Engineer: The target is a VapC family toxin from an Algoriphagus type II toxin-antitoxin system, possibly just one domain: MRIFFDVNTILDFFLERSPNQSVVNSLFEKLDQGKITGFITISVIQTCSYYLAQAKGTQVTKEIVGIICRKFQLIEGTKMDVMSAVESSHDDIEDAIHFFTCLSNGIQ

The starting binder is a nanobody, numbered sequentially along its chain: QVQLQESGGGLVQAGGSLRLSCAASGSISSNDLAGWYRQAPGKQREFVAISYAVLSDYAGSVKGRFTISRDNAKNTVYLQMNSLEPEDTAVYYCNVHKDGQEYWGQGTQVTVSA

Modelled complex:
Amino acid sequence: MRIFFDVNTILDFFLERSPNQSVVNSLFEKLDQGKITGFITISVIQTCSYYLAQAKGTQVTKEIVGIICRKFQLIEGTKMDVMSAVESSHDDIEDAIHFFTCLSNGIQ
Amino acid sequence: QVQLQESGGGLVQAGGSLRLSCAASGSISSNDLAGWYRQAPGKQREFVAISYAVLSDYAGSVKGRFTISRDNAKNTVYLQMNSLEPEDTAVYYCNVHKDGQEYWGQGTQVTVSA
């Protein structure tokens, strides 16, 4: 199973902030076991790093980012993905960019 | 304050196995980073394995041969080392991050003979 992970999913796991924390924890367990393939962008890593550093300090955040980079596959968007998002009727341009980036990388 | 004590090191022939233990004097939770590092003579300390909650990760040179695990009820972190090679010879250190503080054990010697 091929799943894109957004900022909120990553932060929900590491900061234990979800009303459905057991579901989030189960998702990460499947990732660790290789039962799912997780995809992430550099922008998600950058945003997560900012919030993790505020919550857990810089040293722990570097270790967590290292784990993220080794456990996830990185995908990148292109100019065409951004323009597809702009031309779409999606209300949230950030979500639209992630959506088209995922499509161009063959993810759900 | 947490004190860490490694054990289980020793002399083993290439292809053999060892299991290292790291006992903590205080409680450790799944959200405390725990890991193993090693240092060979004349070299810098290098990353071996790390555990955070359900996640684990490894240095490329040991992936598939070493397994980190933990028993939080016993406040203990383990490193199972299989298919040992002479290049694995080093002092192995346990490391824990808890409550904004970093703790290290004194190390246990692992020597792998050809």

Where does it sit?

Analyst: On a mostly helical surface. The target offers hydrophobic Phe13, Phe14, Val60 and Ile67 among acidic Glu16, Asp32 and Glu63 and basic Lys56, Arg70 and Lys71. The binder's CDR2 makes most of the contacts, helped by CDR1, CDR3 and the framework. All structures and binding effects here are computed predictions, not measurements.

Engineer: True or false: L33Y with Y58F strengthens predicted binding.

Analyst: False; it gets far weaker, and the variant has no reliable pose. The binder's Leu33, in CDR1, rests against target Val60 and Glu63, while its Tyr58, in CDR2, only grazes target Arg70. Crowding by a ring at 33 is plausible, but the mutations aren't separated.

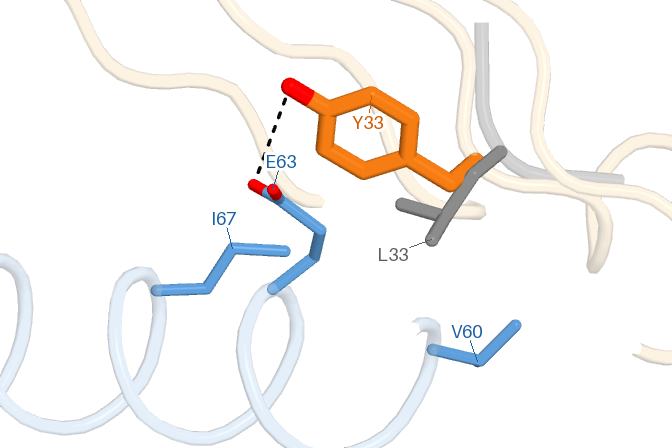
L33Y near Val60, Glu63 and Ile67, with the old side chain gray, the new one orange and target residues blue. Throughout, dashed lines are the polar contacts of just the one model drawn; the text counts only contacts that most of the models share.

Engineer: Do S56R and Y58W make this a better binder?

Analyst: No, it's predicted to be about the same. Binder residue 56, in CDR2, hydrogen-bonds to target Asp32 and Lys71 through its backbone, which arginine preserves. Trp58 only grazes target Arg70, as tyrosine does.

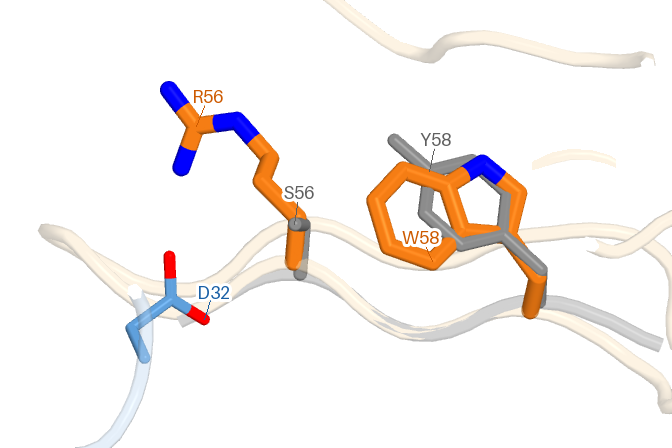
S56R and Y58W with target Asp32.

Engineer: What's the predicted effect of Y58W alone?

Analyst: Neutral. The larger ring brushes target Lys71 as well as Arg70 but packs firmly on neither. The starting sequence remains the best design so far.

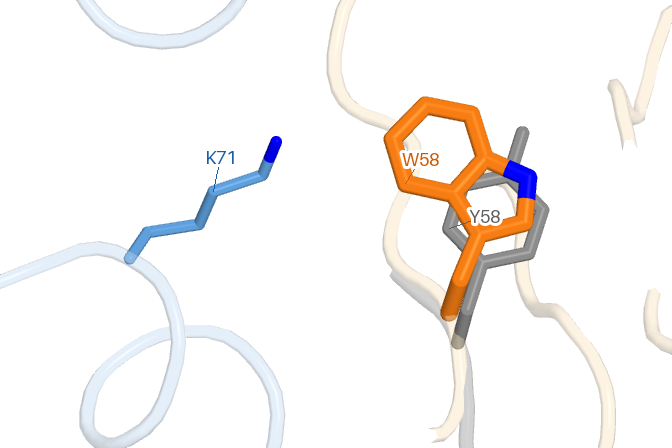
Y58W with target Lys71.

Engineer: True or false: L55T, G100K and Q101K together strengthen binding.

Analyst: True, predicted binding improves, making this the best design so far. In CDR2, Leu55 packs against target Phe13, Phe14, Phe28 and Asp32. Threonine keeps Phe13, packs on Lys71, and hydrogen-bonds to Asp32 and Lys71, which suits a spot where aromatic and charged residues meet. In CDR3, Lys100 reaches target Lys56, whereas glycine has no stable contact; residue 101 has none either way. No single mutation can take the credit.

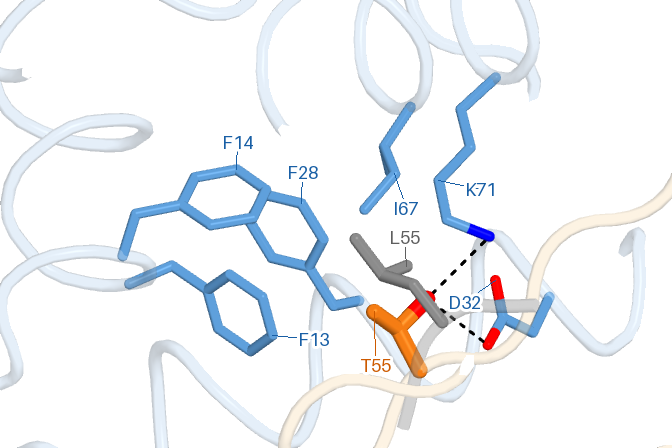
L55T with target Phe13, Phe14, Phe28, Asp32, Ile67 and Lys71.

Engineer: Do N31P and Y52V improve on that?

Analyst: No, they give a worse predicted binder. Proline in CDR1 loses Asn31's hydrogen bond to target Glu16. In CDR2, Tyr52 packs on target Phe13 and Phe14 and hydrogen-bonds to Lys56 and the Phe14 backbone. Valine packs on Phe14, Ile64 and Ile67 but has no hydroxyl. The lost polar contacts probably outweigh the gains, including a new salt bridge from binder Asp32 to target Lys56.

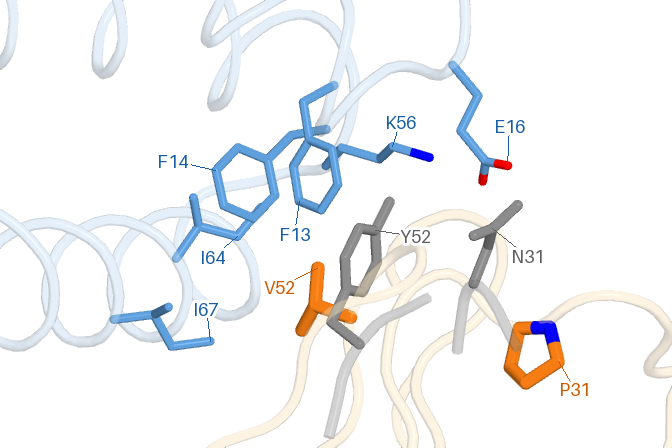
Y52V and N31P with target Phe13, Phe14, Glu16, Lys56, Ile64 and Ile67.

Engineer: What's the predicted effect of L33P with T55E?

Analyst: Negative, strongly so, with no dependable pose. Proline may distort the binder's backbone where Leu33 meets target Val60 and Glu63. Glutamate replaces Thr55's hydroxyl with a negative charge near target Asp32. Either could be responsible.

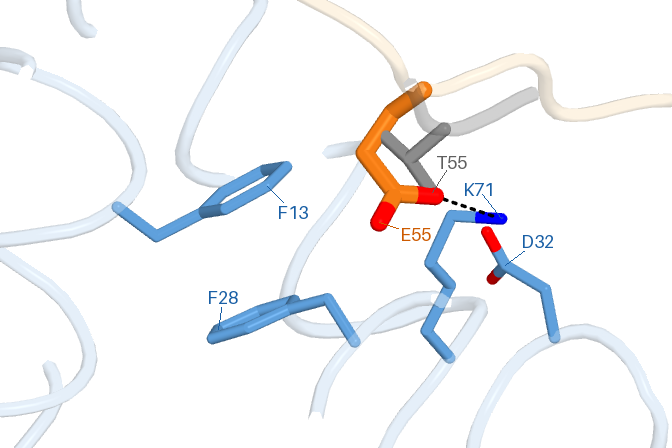
T55E with target Phe13, Phe28, Asp32 and Lys71.

Engineer: True or false: Y52G strengthens predicted binding.

Analyst: False; it gets far weaker, and the placement becomes uncertain. Glycine removes both the ring lying against target Phe13 and Phe14 and the hydroxyl, and may loosen the loop. As this mutation comes alone, it suggests that the binder's Tyr52 is an anchor.

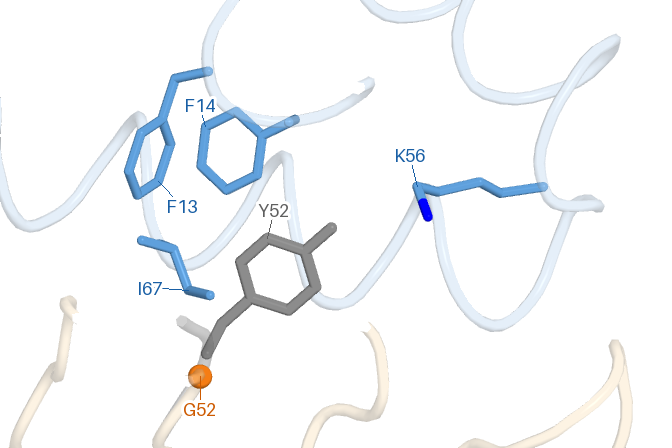
Y52G laid onto the earlier design's pose, with target Phe13, Phe14, Lys56 and Ile67.

Engineer: Do Y52F, V54P and T55I make a better binder?

Analyst: No, the prediction is worse. Phe52 keeps the aromatic packing but loses the hydrogen bonds to target Lys56 and the Phe14 backbone. Next along CDR2, Pro54 keeps valine's contacts with target Phe13 and Glu29 but loses Asn25. Ile55 packs on target Phe13, Phe28 and Asp32 without threonine's hydrogen bonds. Stripping polar groups from this loop may be the cost, though the blame can't be divided.

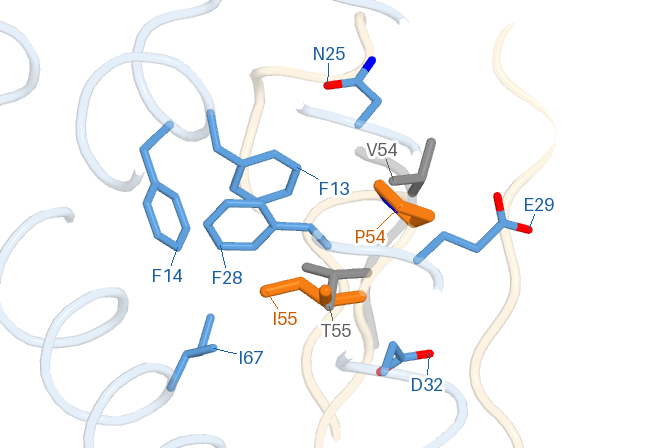
T55I and V54P with target Phe13, Phe14, Asn25, Phe28, Glu29, Asp32 and Ile67.

Engineer: What's the predicted effect of L33N, Y52W and A53I?

Analyst: Negative, by a wide margin, and no convincing pose emerges. Asparagine puts a polar group where Leu33 meets target Val60. Tryptophan lacks Tyr52's hydroxyl and needs more room, while isoleucine adds bulk where the binder's Ala53 already touches target Phe13. CDR2 may be overfilled, but any of these changes could matter.

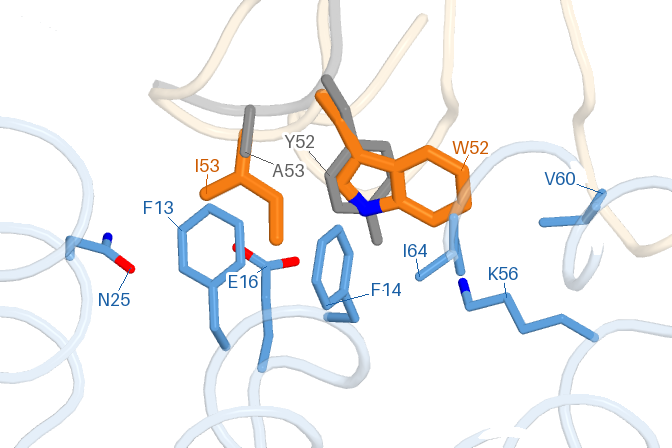
Y52W and A53I with target Phe13, Phe14, Glu16, Asn25, Lys56, Val60 and Ile64.

Engineer: True or false: Y58L strengthens binding.

Analyst: False; predicted binding gets weaker. Leucine loses tyrosine's faint contact with target Arg70, and the binder's Asp57 stops packing on target Ile67. Since tryptophan is tolerated, a ring here may support the neighbouring loop, though such small contact changes explain little.

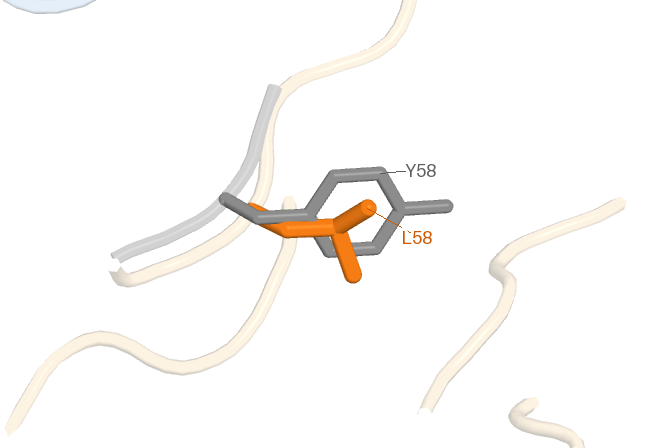
Y58L, with no target residue close enough to be drawn.

Engineer: Does L33M make this a better binder?

Analyst: No, a worse one, by prediction. Methionine still meets target Glu63 but trades Val60 for Ile64. The binder's Tyr52 also loses target Phe13, and its Ser56 loses the backbone bond to target Asp32. Leucine's branched shape apparently seats the binder better than a longer, flexible chain.

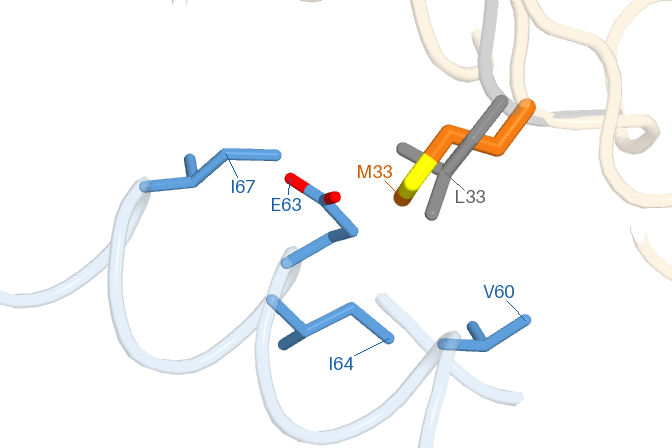
L33M with target Val60, Glu63, Ile64 and Ile67.

Engineer: What does S56D do to predicted binding?

Analyst: Negative. The binder's backbone keeps its hydrogen bond to target Lys71 but loses the one to Asp32. Serine and arginine both retain that bond, so repulsion between the aspartates is a likely cause.

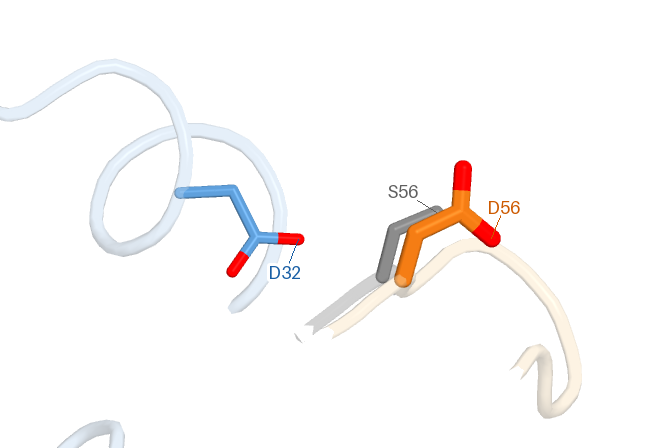
S56D with target Asp32.

Engineer: True or false: T55L with D57S strengthens binding.

Analyst: False; predicted binding is essentially unchanged. Leucine exchanges threonine's hydrogen bonds for broader packing on target Phe13, Phe14, Phe28, Asp32 and Ile67. In CDR2, serine replaces Asp57's salt bridge to target Arg70 with a hydrogen bond and loses Ile67. Both may be workable alternatives, or their effects may cancel. Thr55 and Asp57 stay.

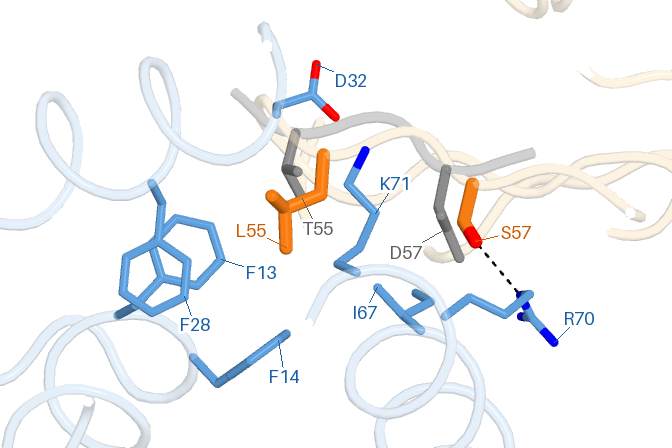
T55L and D57S with target Phe13, Phe14, Phe28, Asp32, Ile67, Arg70 and Lys71.

Engineer: Does I50Y make this a better binder?

Analyst: Yes, it's predicted to, and it becomes the best design so far. Ile50, in CDR2, packs on target Glu63 and Ile67. Tyrosine keeps both and adds a hydrogen bond to Glu63, plausibly suiting a carboxylate beside a hydrophobic patch. Other contacts shift too: binder Ser30 takes over Asn31's bond to target Glu16, Asn31's backbone bonds to target Lys56, and binder Glu102 is no longer close to the like-charged Glu63.

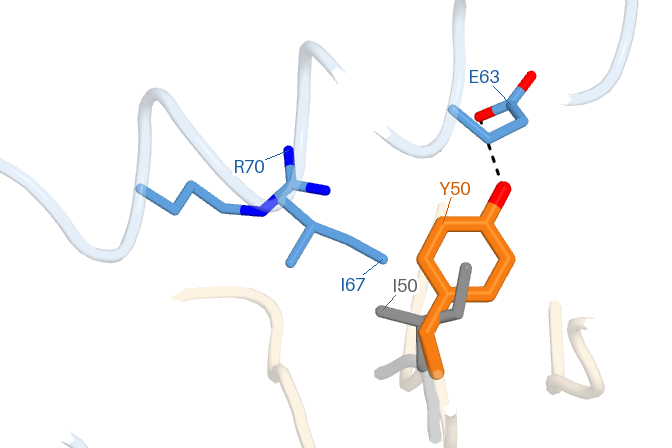
I50Y with target Glu63, Ile67 and Arg70.

Engineer: What's the predicted effect of T55D?

Analyst: Negative, and heavily; no pose can be trusted. The binder's Thr55 can donate a hydrogen bond to target Asp32, whereas aspartate would bring a like charge there, beside hydrophobic Phe13. Threonine and leucine both appear workable, so charge seems the problem, consistent with the earlier variant containing T55E.

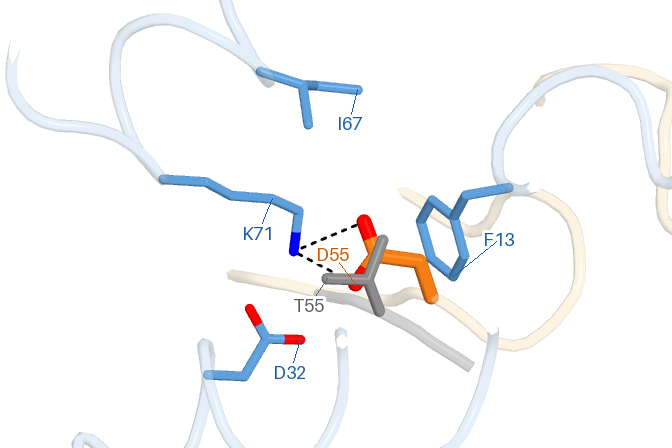
T55D with target Phe13, Asp32, Ile67 and Lys71.

Engineer: True or false: V54H, S56H and K101L strengthen predicted binding.

Analyst: False; it gets far weaker, with no credible placement. Histidine may fit poorly where the binder's Val54 nestles against target Phe13, Asn25 and Glu29. Binder position 56 accepts bulky arginine and Lys101 has no stable contact, so position 54 is my suspect, though it isn't isolated.

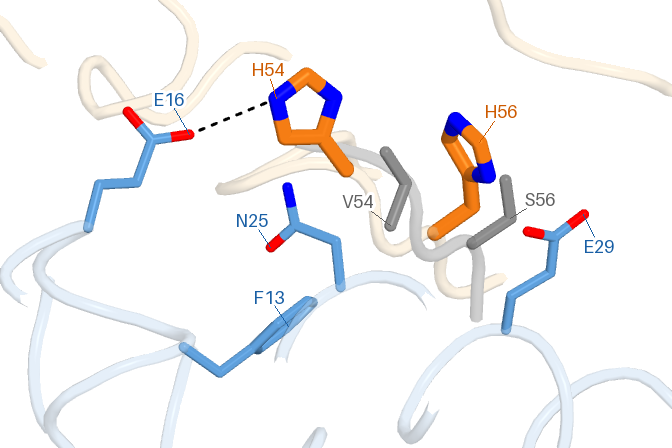
V54H and S56H with target Phe13, Glu16, Asn25 and Glu29.

Engineer: Do S29K and E102Q make a better binder?

Analyst: Yes, predicted binding improves, and this is now the best design so far. The contacts don't explain it. Binder residue 29, in CDR1, has no lasting target contact before or after, and residue 102, in CDR3, only brushes target Gln59 either way. Both mutations make the binder more positive, which might suit the site's acidic residues.

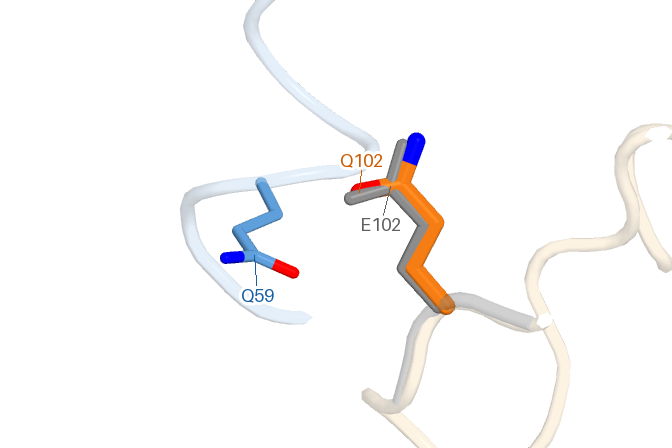
E102Q with target Gln59.

Engineer: What's the predicted effect of D57F?

Analyst: Negative, and large. Phenylalanine packs on target Ile67 and Lys71 but abandons Arg70 and the salt bridge. The binder's Thr55 also loses its hydrogen bonds to target Asp32 and Lys71. Serine, which still bonds to Arg70, is tolerated alongside T55L, so this position probably needs a small polar partner for the arginine, not necessarily a charge.

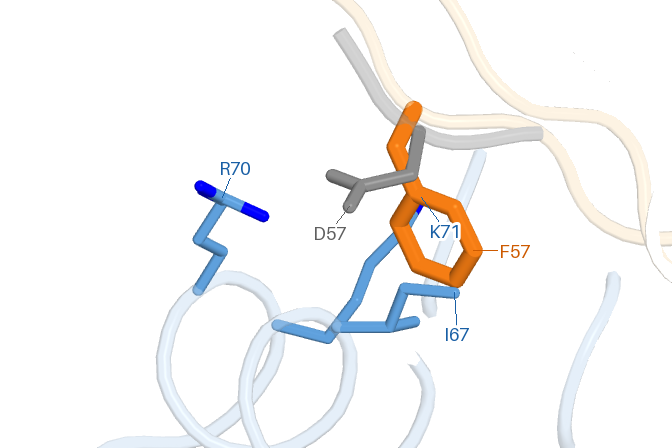
D57F with target Ile67, Arg70 and Lys71.

Engineer: Which design is best overall?

Analyst: The one carrying S29K, I50Y, L55T, G100K, Q101K and E102Q. It has a confidently modelled interface and is predicted to bind far better than the start: QVQLQESGGGLVQAGGSLRLSCAASGSIKSNDLAGWYRQAPGKQREFVAYSYAVTSDYAGSVKGRFTISRDNAKNTVYLQMNSLEPEDTAVYYCNVHKDKKQYWGQGTQVTVSA

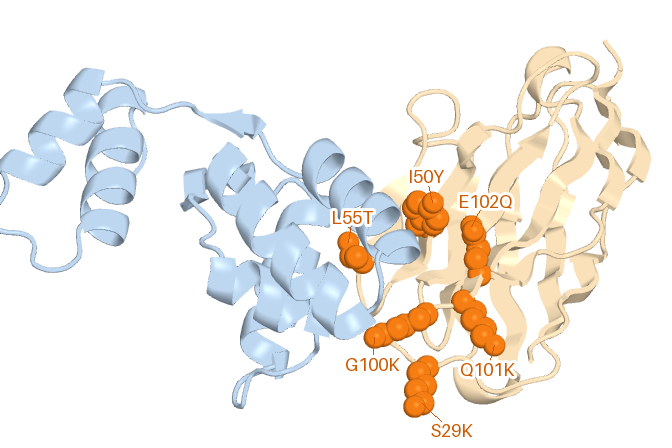
The whole final complex, with the target pale blue, the binder pale orange and side chains that differ from the start as orange spheres.

Engineer: So what does this target want from a binder?

Analyst: The predictions favor a CDR2 that combines packing with hydrogen bonding. That means Tyr50 against target Glu63 and Ile67, and Tyr52 against target Phe14 and Lys56. Compact Ala53 and Val54 meet target Phe13. Position 55 suits uncharged threonine, or possibly leucine, the backbone at 56 bonds to target Asp32 and Lys71, and a small polar residue at 57 engages target Arg70.

Around this, they favor Leu33 against target Val60, polar CDR1 residues near target Glu16, an aromatic residue at 58 and perhaps a more positive periphery. Framework Tyr37 and Phe47 and CDR3 His97 also make contact, though no variant changes them.

They argue against acidic side chains at binder positions 55 and 56, removing the side chain at 52, a bulky hydrophobe at 57 and methionine at 33. Less certainly, they also discourage other replacements for Leu33 and extra bulk from 52 to 54.